Interviewer: The target is a CsbD family protein from Betaproteobacteria: MNWDIVEGNWEQFKGKVKGQWRSLTEEHLVVIAGKRVELAGIIQETYGTTREEAEAQIRRFEDRNKDYRP

The starting antibody Fv, numbered sequentially along each chain, is: VH: QVQLKESGPGLVAPSQSLSITCTVSGFSLTINYVNWVRQPPEKGLEWLGMIWSDGSTSYNSALKSRLSITKDNSKSQVFLKMNSLQTDDTARYYCAMAGYYNIIYYWGQGTLVTVSA VL: NIMMTQSPSSLAVSAGEKVTMSCKSSQSVLRSGSLLNFLAWYQQKPGQSPKLLIYWGFVRHSGVPDRFTGSGSGTDFTLTINSVQTEDLAVYYCHQSYSGSTFGGGTKLEIK

Modelled complex:
């Protein structure tokens, strides 16, 4: 999965992120702005997880969406 | 339910050391951070320092030489030690829980420490 | 250290009025290449501990009424209370967590 493509298409893609991490608010999605590093930090913050667990969740999400095309 | 409770000595003589224990529940010290903040009577908030989940610390540069923050993850306790107290160290001392970005989400009730001869 | 300057130091308004207060940092608290400002607003009512209102400059914490709005970026931030209620009597503090941690001096809001 290419995060540069995700960032450029964030308004269309953010629904997939919201679907995976349902506790994220619209304000969280604004701050994430399609950036993987922000998603990782916001998962840690919102879900109270370790960095390692947040990264593992993102890797699983990336694999499920590896064929994403805008 | 996140809770933090400070327990301190109340009254301390000048030049002595202050020790305060923060007992926490509803979150893990291995994930969240704890900040120490004080407030002199009828004055503003002053950040003292913090301890990260990994045990590393950061201190207010003006007070750094007098401060030590430690914790015991298994007891859910964070400790503040402050040396060489003077009367202008009289304040309410808070511990407070923060997340990854060091946004402080929950505060204890604070404990009043009076420094008086 | 990043210095935080709040203005005004105090103000008094009638219930229902709009209030705006300022927070300025001596250095940017915006993370480079991001929309993430390490700026929060806290409310401290008389005799109470501070409570989080706004984080990242604009995000309302859970349970905070819609009348509270945070705005600004970098070095200049504003807290707005659209229609002040009597229970909003408090001192409001801004706080940066970009480099160490610093509170502003506070803005005391009184209700006439």

Designer: All structures and binding effects here are predictions, not measurements, and may be mistaken.

Interviewer: What does the first step, VH I31S+G99Y+Y100S, do?

Designer: VH I31 rests on target G48, VH G99 grazes target E45, and VH Y100 covers target G41 and Q44 while its backbone hydrogen-bonds to E45. The variant ranks lower, so the start remains the baseline. No reliable pose emerges; the serines may give up useful packing.

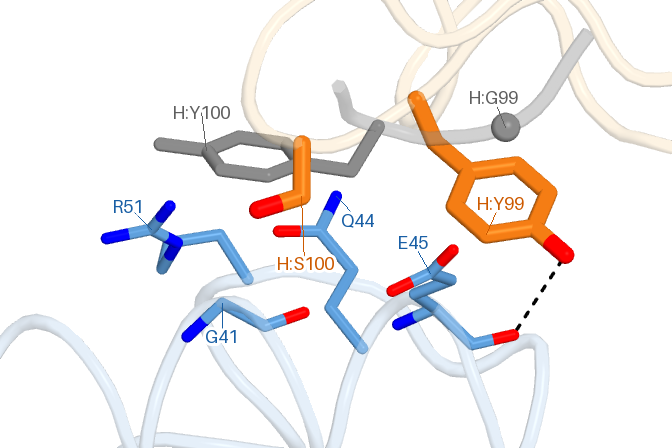
VH Y100S+G99Y, with old side chains gray, new ones orange, and target G41, Q44, E45 and R51 blue. Each close-up shows one of several predicted models, with close polar atoms joined by dashes; the text follows the consensus of the predictions, so the two can differ.

Interviewer: And VH Y105N + VL L36N?

Designer: VH Y105 hydrogen-bonds to target E45, and VL L36 lies against target V31. The pair is predicted to be harmful. Its placement is uncertain, but polar asparagine is probably a poor partner for valine.

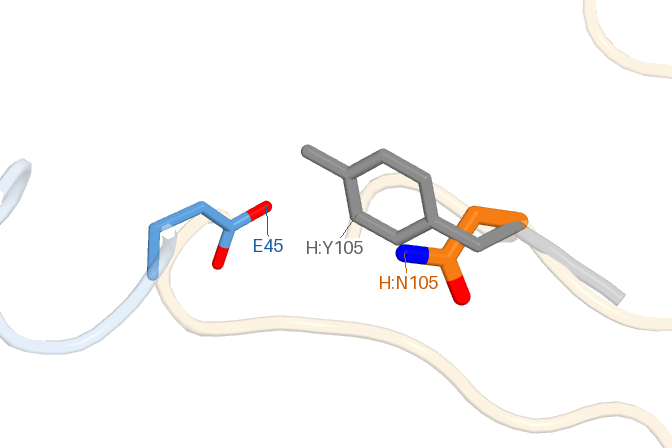
VH Y105N laid onto the baseline pose, beside target E45.

Interviewer: What about VH I31V + VL S34K?

Designer: The isoleucine touches target G48, and the serine hydrogen-bonds to target E38. This is inferior by the score, with no dependable structure to explain why.

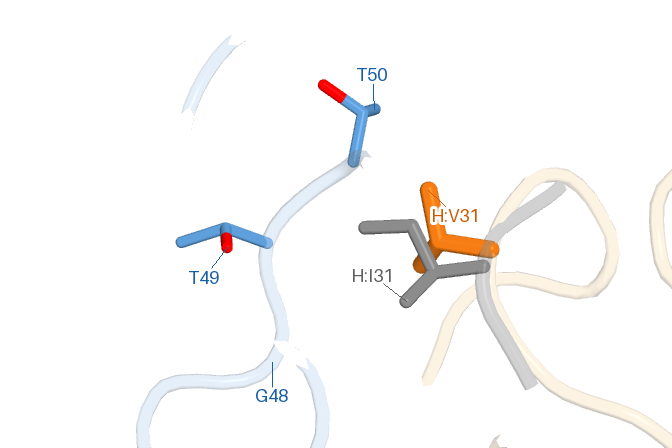
VH I31V overlaid on the baseline, near target G48, T49 and T50.

Interviewer: How does VH N32Y+I103T + VL L36I fare?

Designer: VH N32 has no stable contact, VH I103 grazes target E45, and VL L36 meets target V31. The combination is predicted to be beneficial and becomes the baseline. VH Y32 reaches target G48, VH T103 makes no lasting contact, and VL I36 keeps target V31. Elsewhere, VH Y100 hydrogen-bonds to target R51 and VL L35 meets target V30. Added packing may help, though no single substitution can be credited.

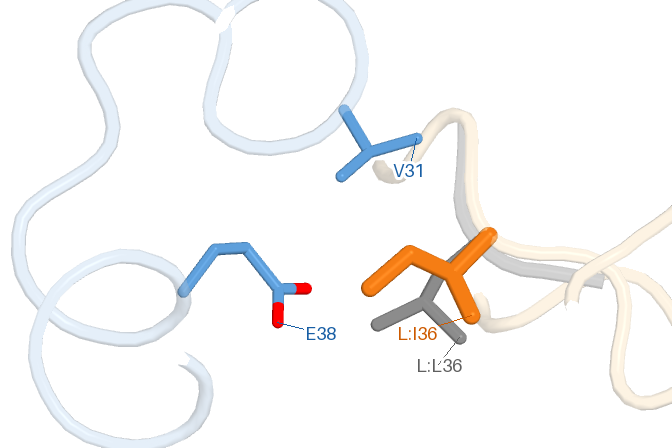
VL L36I with target V31 and E38.

Interviewer: And VL W56L+F58I?

Designer: The tryptophan covers target H28, V31 and I42, and the phenylalanine target E27, V30 and V31. The pair ranks higher and is kept. VL L56 only skims the target, while VL I58 retains target V30 and V31. VL L35, I36 and V59 gain target A33, E38 and H28 respectively, although VL L35 leaves target V30 and VH Y100 and Y101 lose hydrogen bonds. Smaller side chains may let neighboring loops settle.

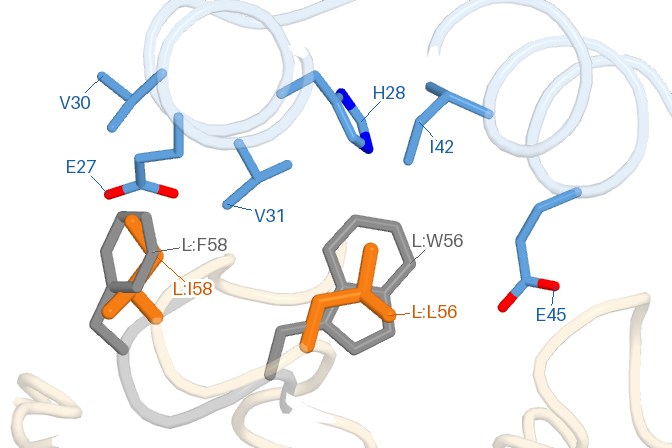
VL W56L+F58I with target E27, H28, V30, V31, I42 and E45.

Interviewer: What happens with VH Y32D+Y105R + VL I58S?

Designer: The tyrosines contact target G48 and E45 respectively, and the isoleucine target V30 and V31. This is predicted to be strongly deleterious. No convincing pose results; lost nonpolar packing is a plausible cause.

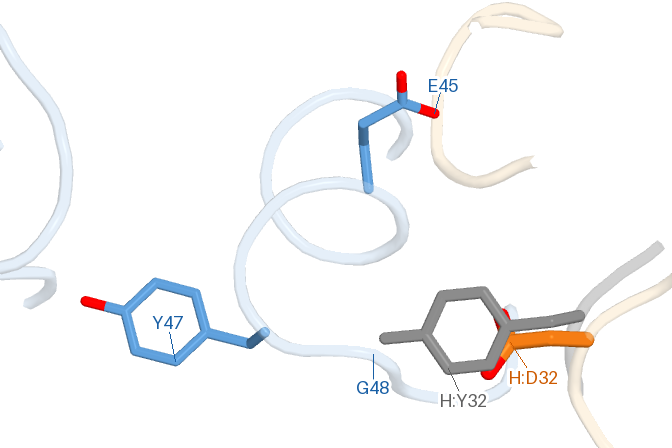
VH Y32D placed on the baseline pose, near target E45, Y47 and G48.

Interviewer: And VH Y100F+Y101I?

Designer: VH Y100 lies over target G41 and Q44. VH Y101 covers target G41, I42 and E45 and hydrogen-bonds to E38. The variant ranks far lower. Both replacements contact target E45, and the phenylalanine keeps Q44, but neither reaches G41, I42 or E38. Branched isoleucine probably cannot span the surface a ring covers.

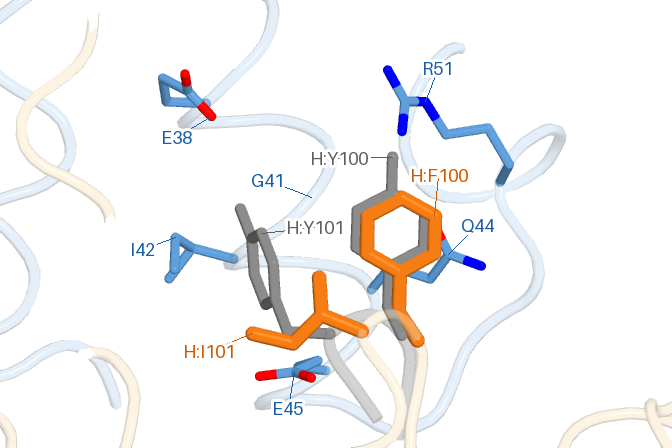
VH Y100F+Y101I with target E38, G41, I42, Q44, E45 and R51.

Interviewer: What of VH G99R + VL S34I+R60Y?

Designer: VH G99 brushes target E45, VL S34 hydrogen-bonds to target E38, and VL R60 forms a salt bridge with target E27. The result is far inferior by the score. It cannot be placed reliably, but removing polar partners of the glutamates is likely costly.

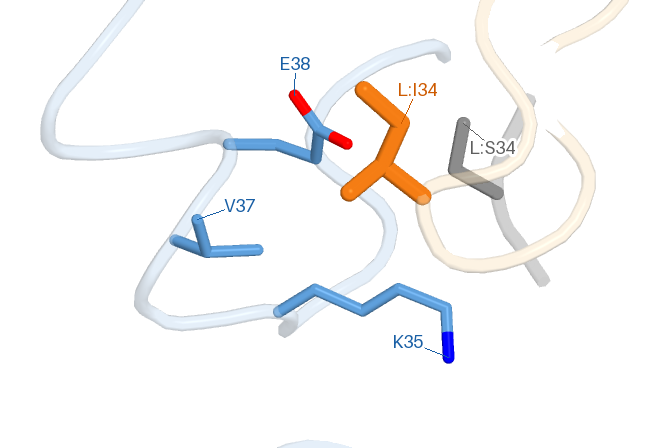
VL S34I overlaid on the baseline, near target K35, V37 and E38.

Interviewer: And VL L35V+I36L+I58F?

Designer: VL L35 touches target A33, VL I36 target V31 and E38, and VL I58 target V30 and V31. This ranks lower. VL V35 shifts to target V31, VL L36 keeps the same partners, and VL F58 adds target E27. VL L56 closes on target V31, while VL V59 loses target H28 and V31, perhaps through crowding.

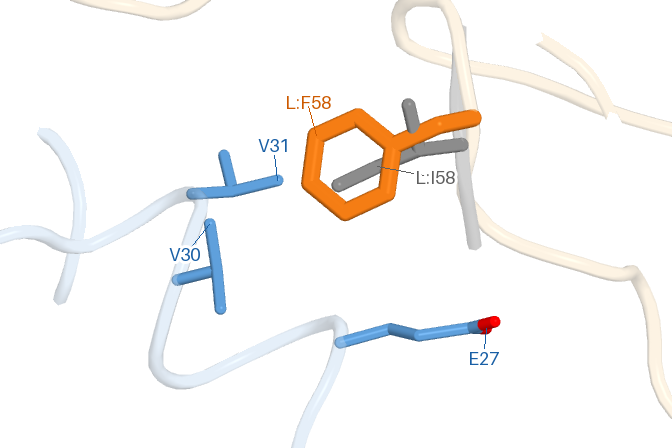
VL I58F with target E27, V30 and V31.

Interviewer: What does VH Y105I do alone?

Designer: The tyrosine lies against target E45 and hydrogen-bonds to it. The substitution is predicted to be helpful and joins the baseline. Isoleucine hardly reaches that glutamate, so the contacts don't explain the gain, though the hydrogen bond appears dispensable.

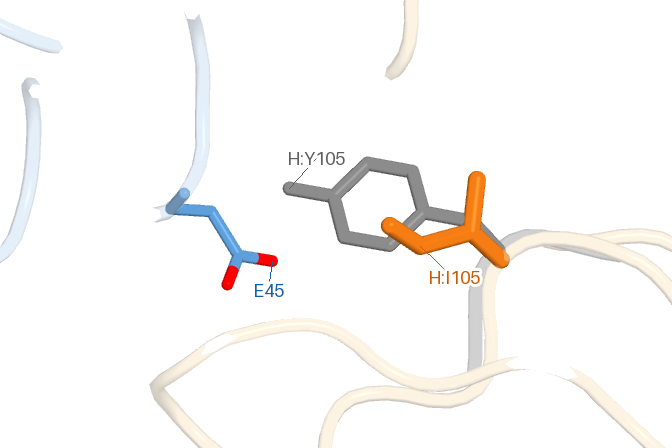
VH Y105I beside target E45.

Interviewer: And VL I58T alone?

Designer: The isoleucine sits against target V30 and V31. Replacing it is predicted to be very harmful, and the pose becomes uncertain. Those valines probably need a sizable nonpolar partner, which fits isoleucine and phenylalanine both packing there and the serine variant faring badly.

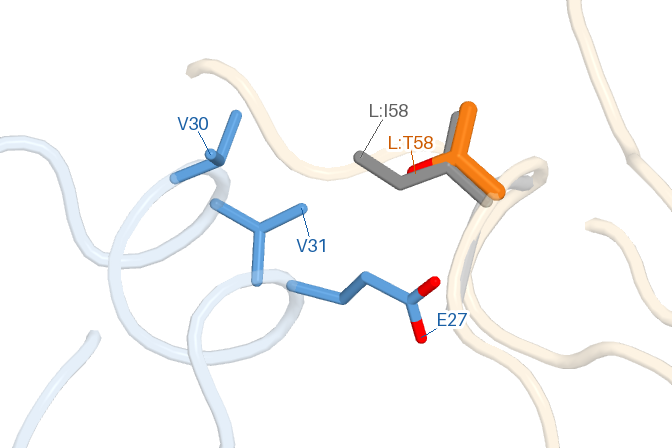
VL I58T laid onto the baseline pose, near target E27, V30 and V31.

Interviewer: How about VH Y101F+I105R?

Designer: VH Y101 hydrogen-bonds to target E38 and covers G41, I42 and E45, which VH I105 only grazes. The pair is superior by the score and carries forward. Phenylalanine gives up the bond to target E38 but keeps the packing. Arginine forms a salt bridge with target E45 and hydrogen-bonds to its backbone. That charge pairing may drive the gain, suggesting the earlier variant with VH R105 suffers from its other substitutions.

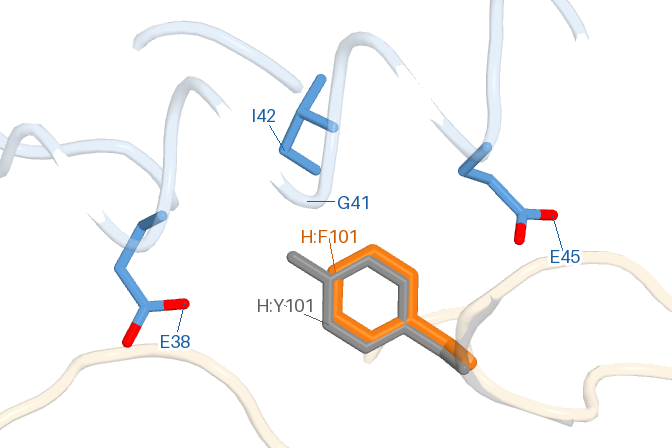
VH Y101F with target E38, G41, I42 and E45.

Interviewer: And VL L35V+Y55N?

Designer: VL L35 touches target A33, while VL Y55, in the framework, hydrogen-bonds to target H28 and leans on E45. This ranks much lower. The valine moves to target V31, the asparagine hydrogen-bonds to target E45, and VL R31 gains packing against target E38. These apparently cannot replace the tyrosine's reach, though either substitution could be responsible.

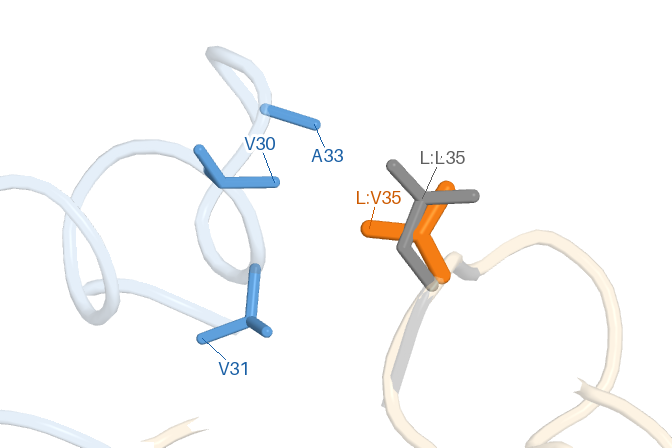
VL L35V with target V30, V31 and A33.

Interviewer: What comes of VH F101R + VL Y55L?

Designer: The phenylalanine covers target G41, I42 and E45; the tyrosine contacts target H28 and E45. The pair is predicted to be highly deleterious. Arginine finds no stable partner, leucine keeps only target E45, and VH Y100 loses target Q44 and R51. A flexible, charged side chain probably suits the ring's site poorly.

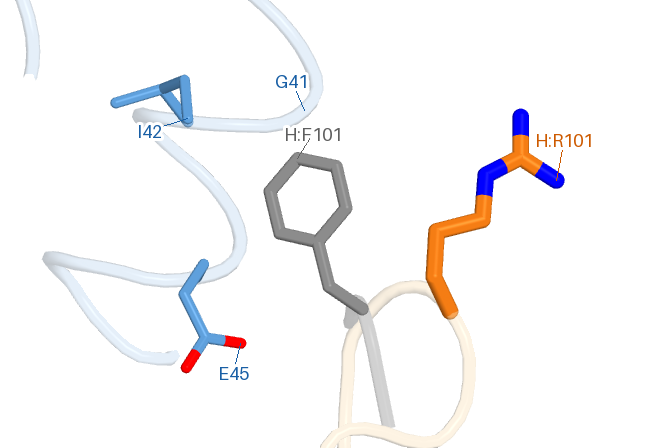
VH F101R with target G41, I42 and E45.

Interviewer: And VH I31S+Y100V + VL L56W?

Designer: VH I31 meets target G48, VH Y100 spans target G41, Q44, E45 and R51, and VL L56 skims target V31 and I42. The variant is greatly inferior by the score. Serine loses contact and valine keeps only target E45. Tryptophan takes up target I42 and E45 as VH F101 loses them, suggesting the rings compete.

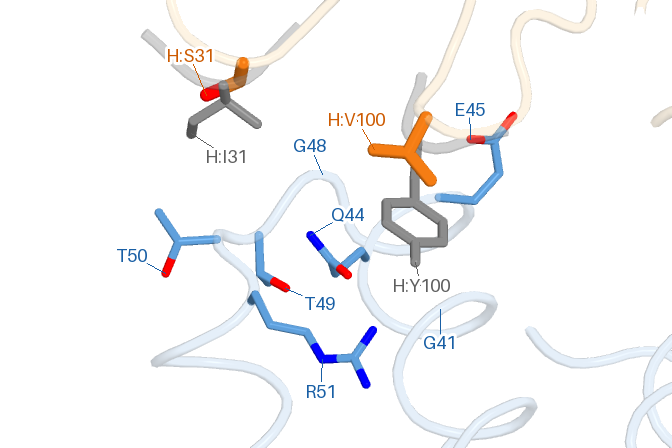
VH I31S+Y100V with target G41, Q44, E45, G48, T49, T50 and R51.

Interviewer: What about VH Y32E+F101L?

Designer: The tyrosine rests on target G48, and the phenylalanine on target G41, I42 and E45. This ranks far lower. Glutamate scarcely reaches target G48, VH I31 slides to target T50, and leucine retains only target E45. Hydrophobicity without a ring seems insufficient at VH 101.

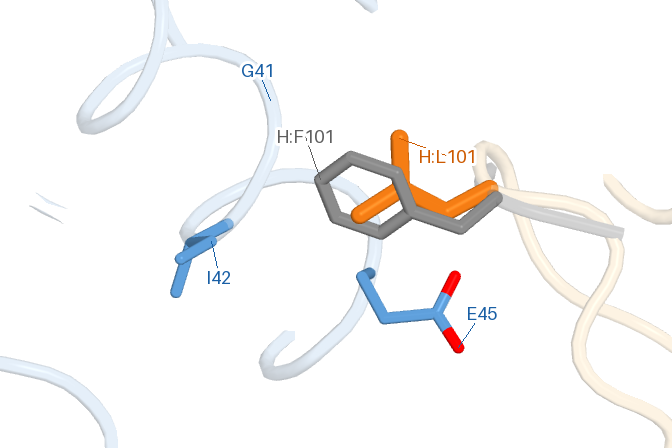
VH F101L with target G41, I42 and E45.

Interviewer: And VL S34R?

Designer: The serine hydrogen-bonds to target E38. The substitution is predicted to be severely harmful, leaving no trustworthy pose despite the complementary charge. Since the lysine and isoleucine variants also rank lower, small size may matter most here.

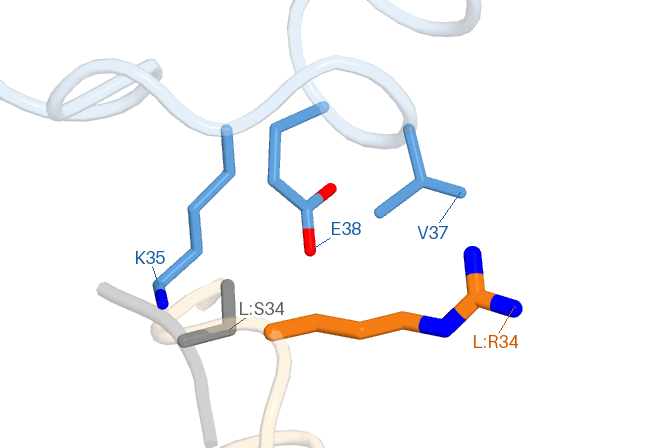
VL S34R overlaid on the baseline, near target K35, V37 and E38.

Interviewer: Which design is best overall?

Designer: VH N32Y+Y101F+I103T+Y105R with VL L36I+W56L+F58I ranks far higher than the start, with a confidently predicted interface: VH: QVQLKESGPGLVAPSQSLSITCTVSGFSLTIYYVNWVRQPPEKGLEWLGMIWSDGSTSYNSALKSRLSITKDNSKSQVFLKMNSLQTDDTARYYCAMAGYFNTIRYWGQGTLVTVSA VL: NIMMTQSPSSLAVSAGEKVTMSCKSSQSVLRSGSLINFLAWYQQKPGQSPKLLIYLGIVRHSGVPDRFTGSGSGTDFTLTINSVQTEDLAVYYCHQSYSGSTFGGGTKLEIK

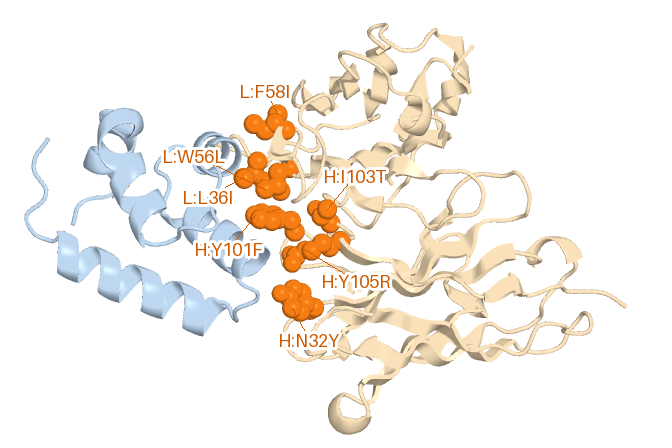
The final complex, with the target pale blue, the binder pale orange and substituted side chains as orange spheres.

Interviewer: What does this target want from a binder?

Designer: The predictions favor aromatic rings at VH 100 and 101, over target G41, I42, Q44 and E45, with VH I31 and Y32 against target G48. Target V30 and V31 suit nonpolar partners such as VL I36 and I58. Arginines at VL 60, VL 31 and VH 105 pair with target E27, E38 and E45 respectively, while VL S34 and Y55 hydrogen-bond to target E38 and H28.

The clearest things to avoid are arginine at VL 34 and threonine at VL 58, each disfavored alone. Combined substitutions also argue against other bulky residues at VL 34, tryptophan at VL 56, and removing the rings at VH 32, 100 and 101 or VL 55.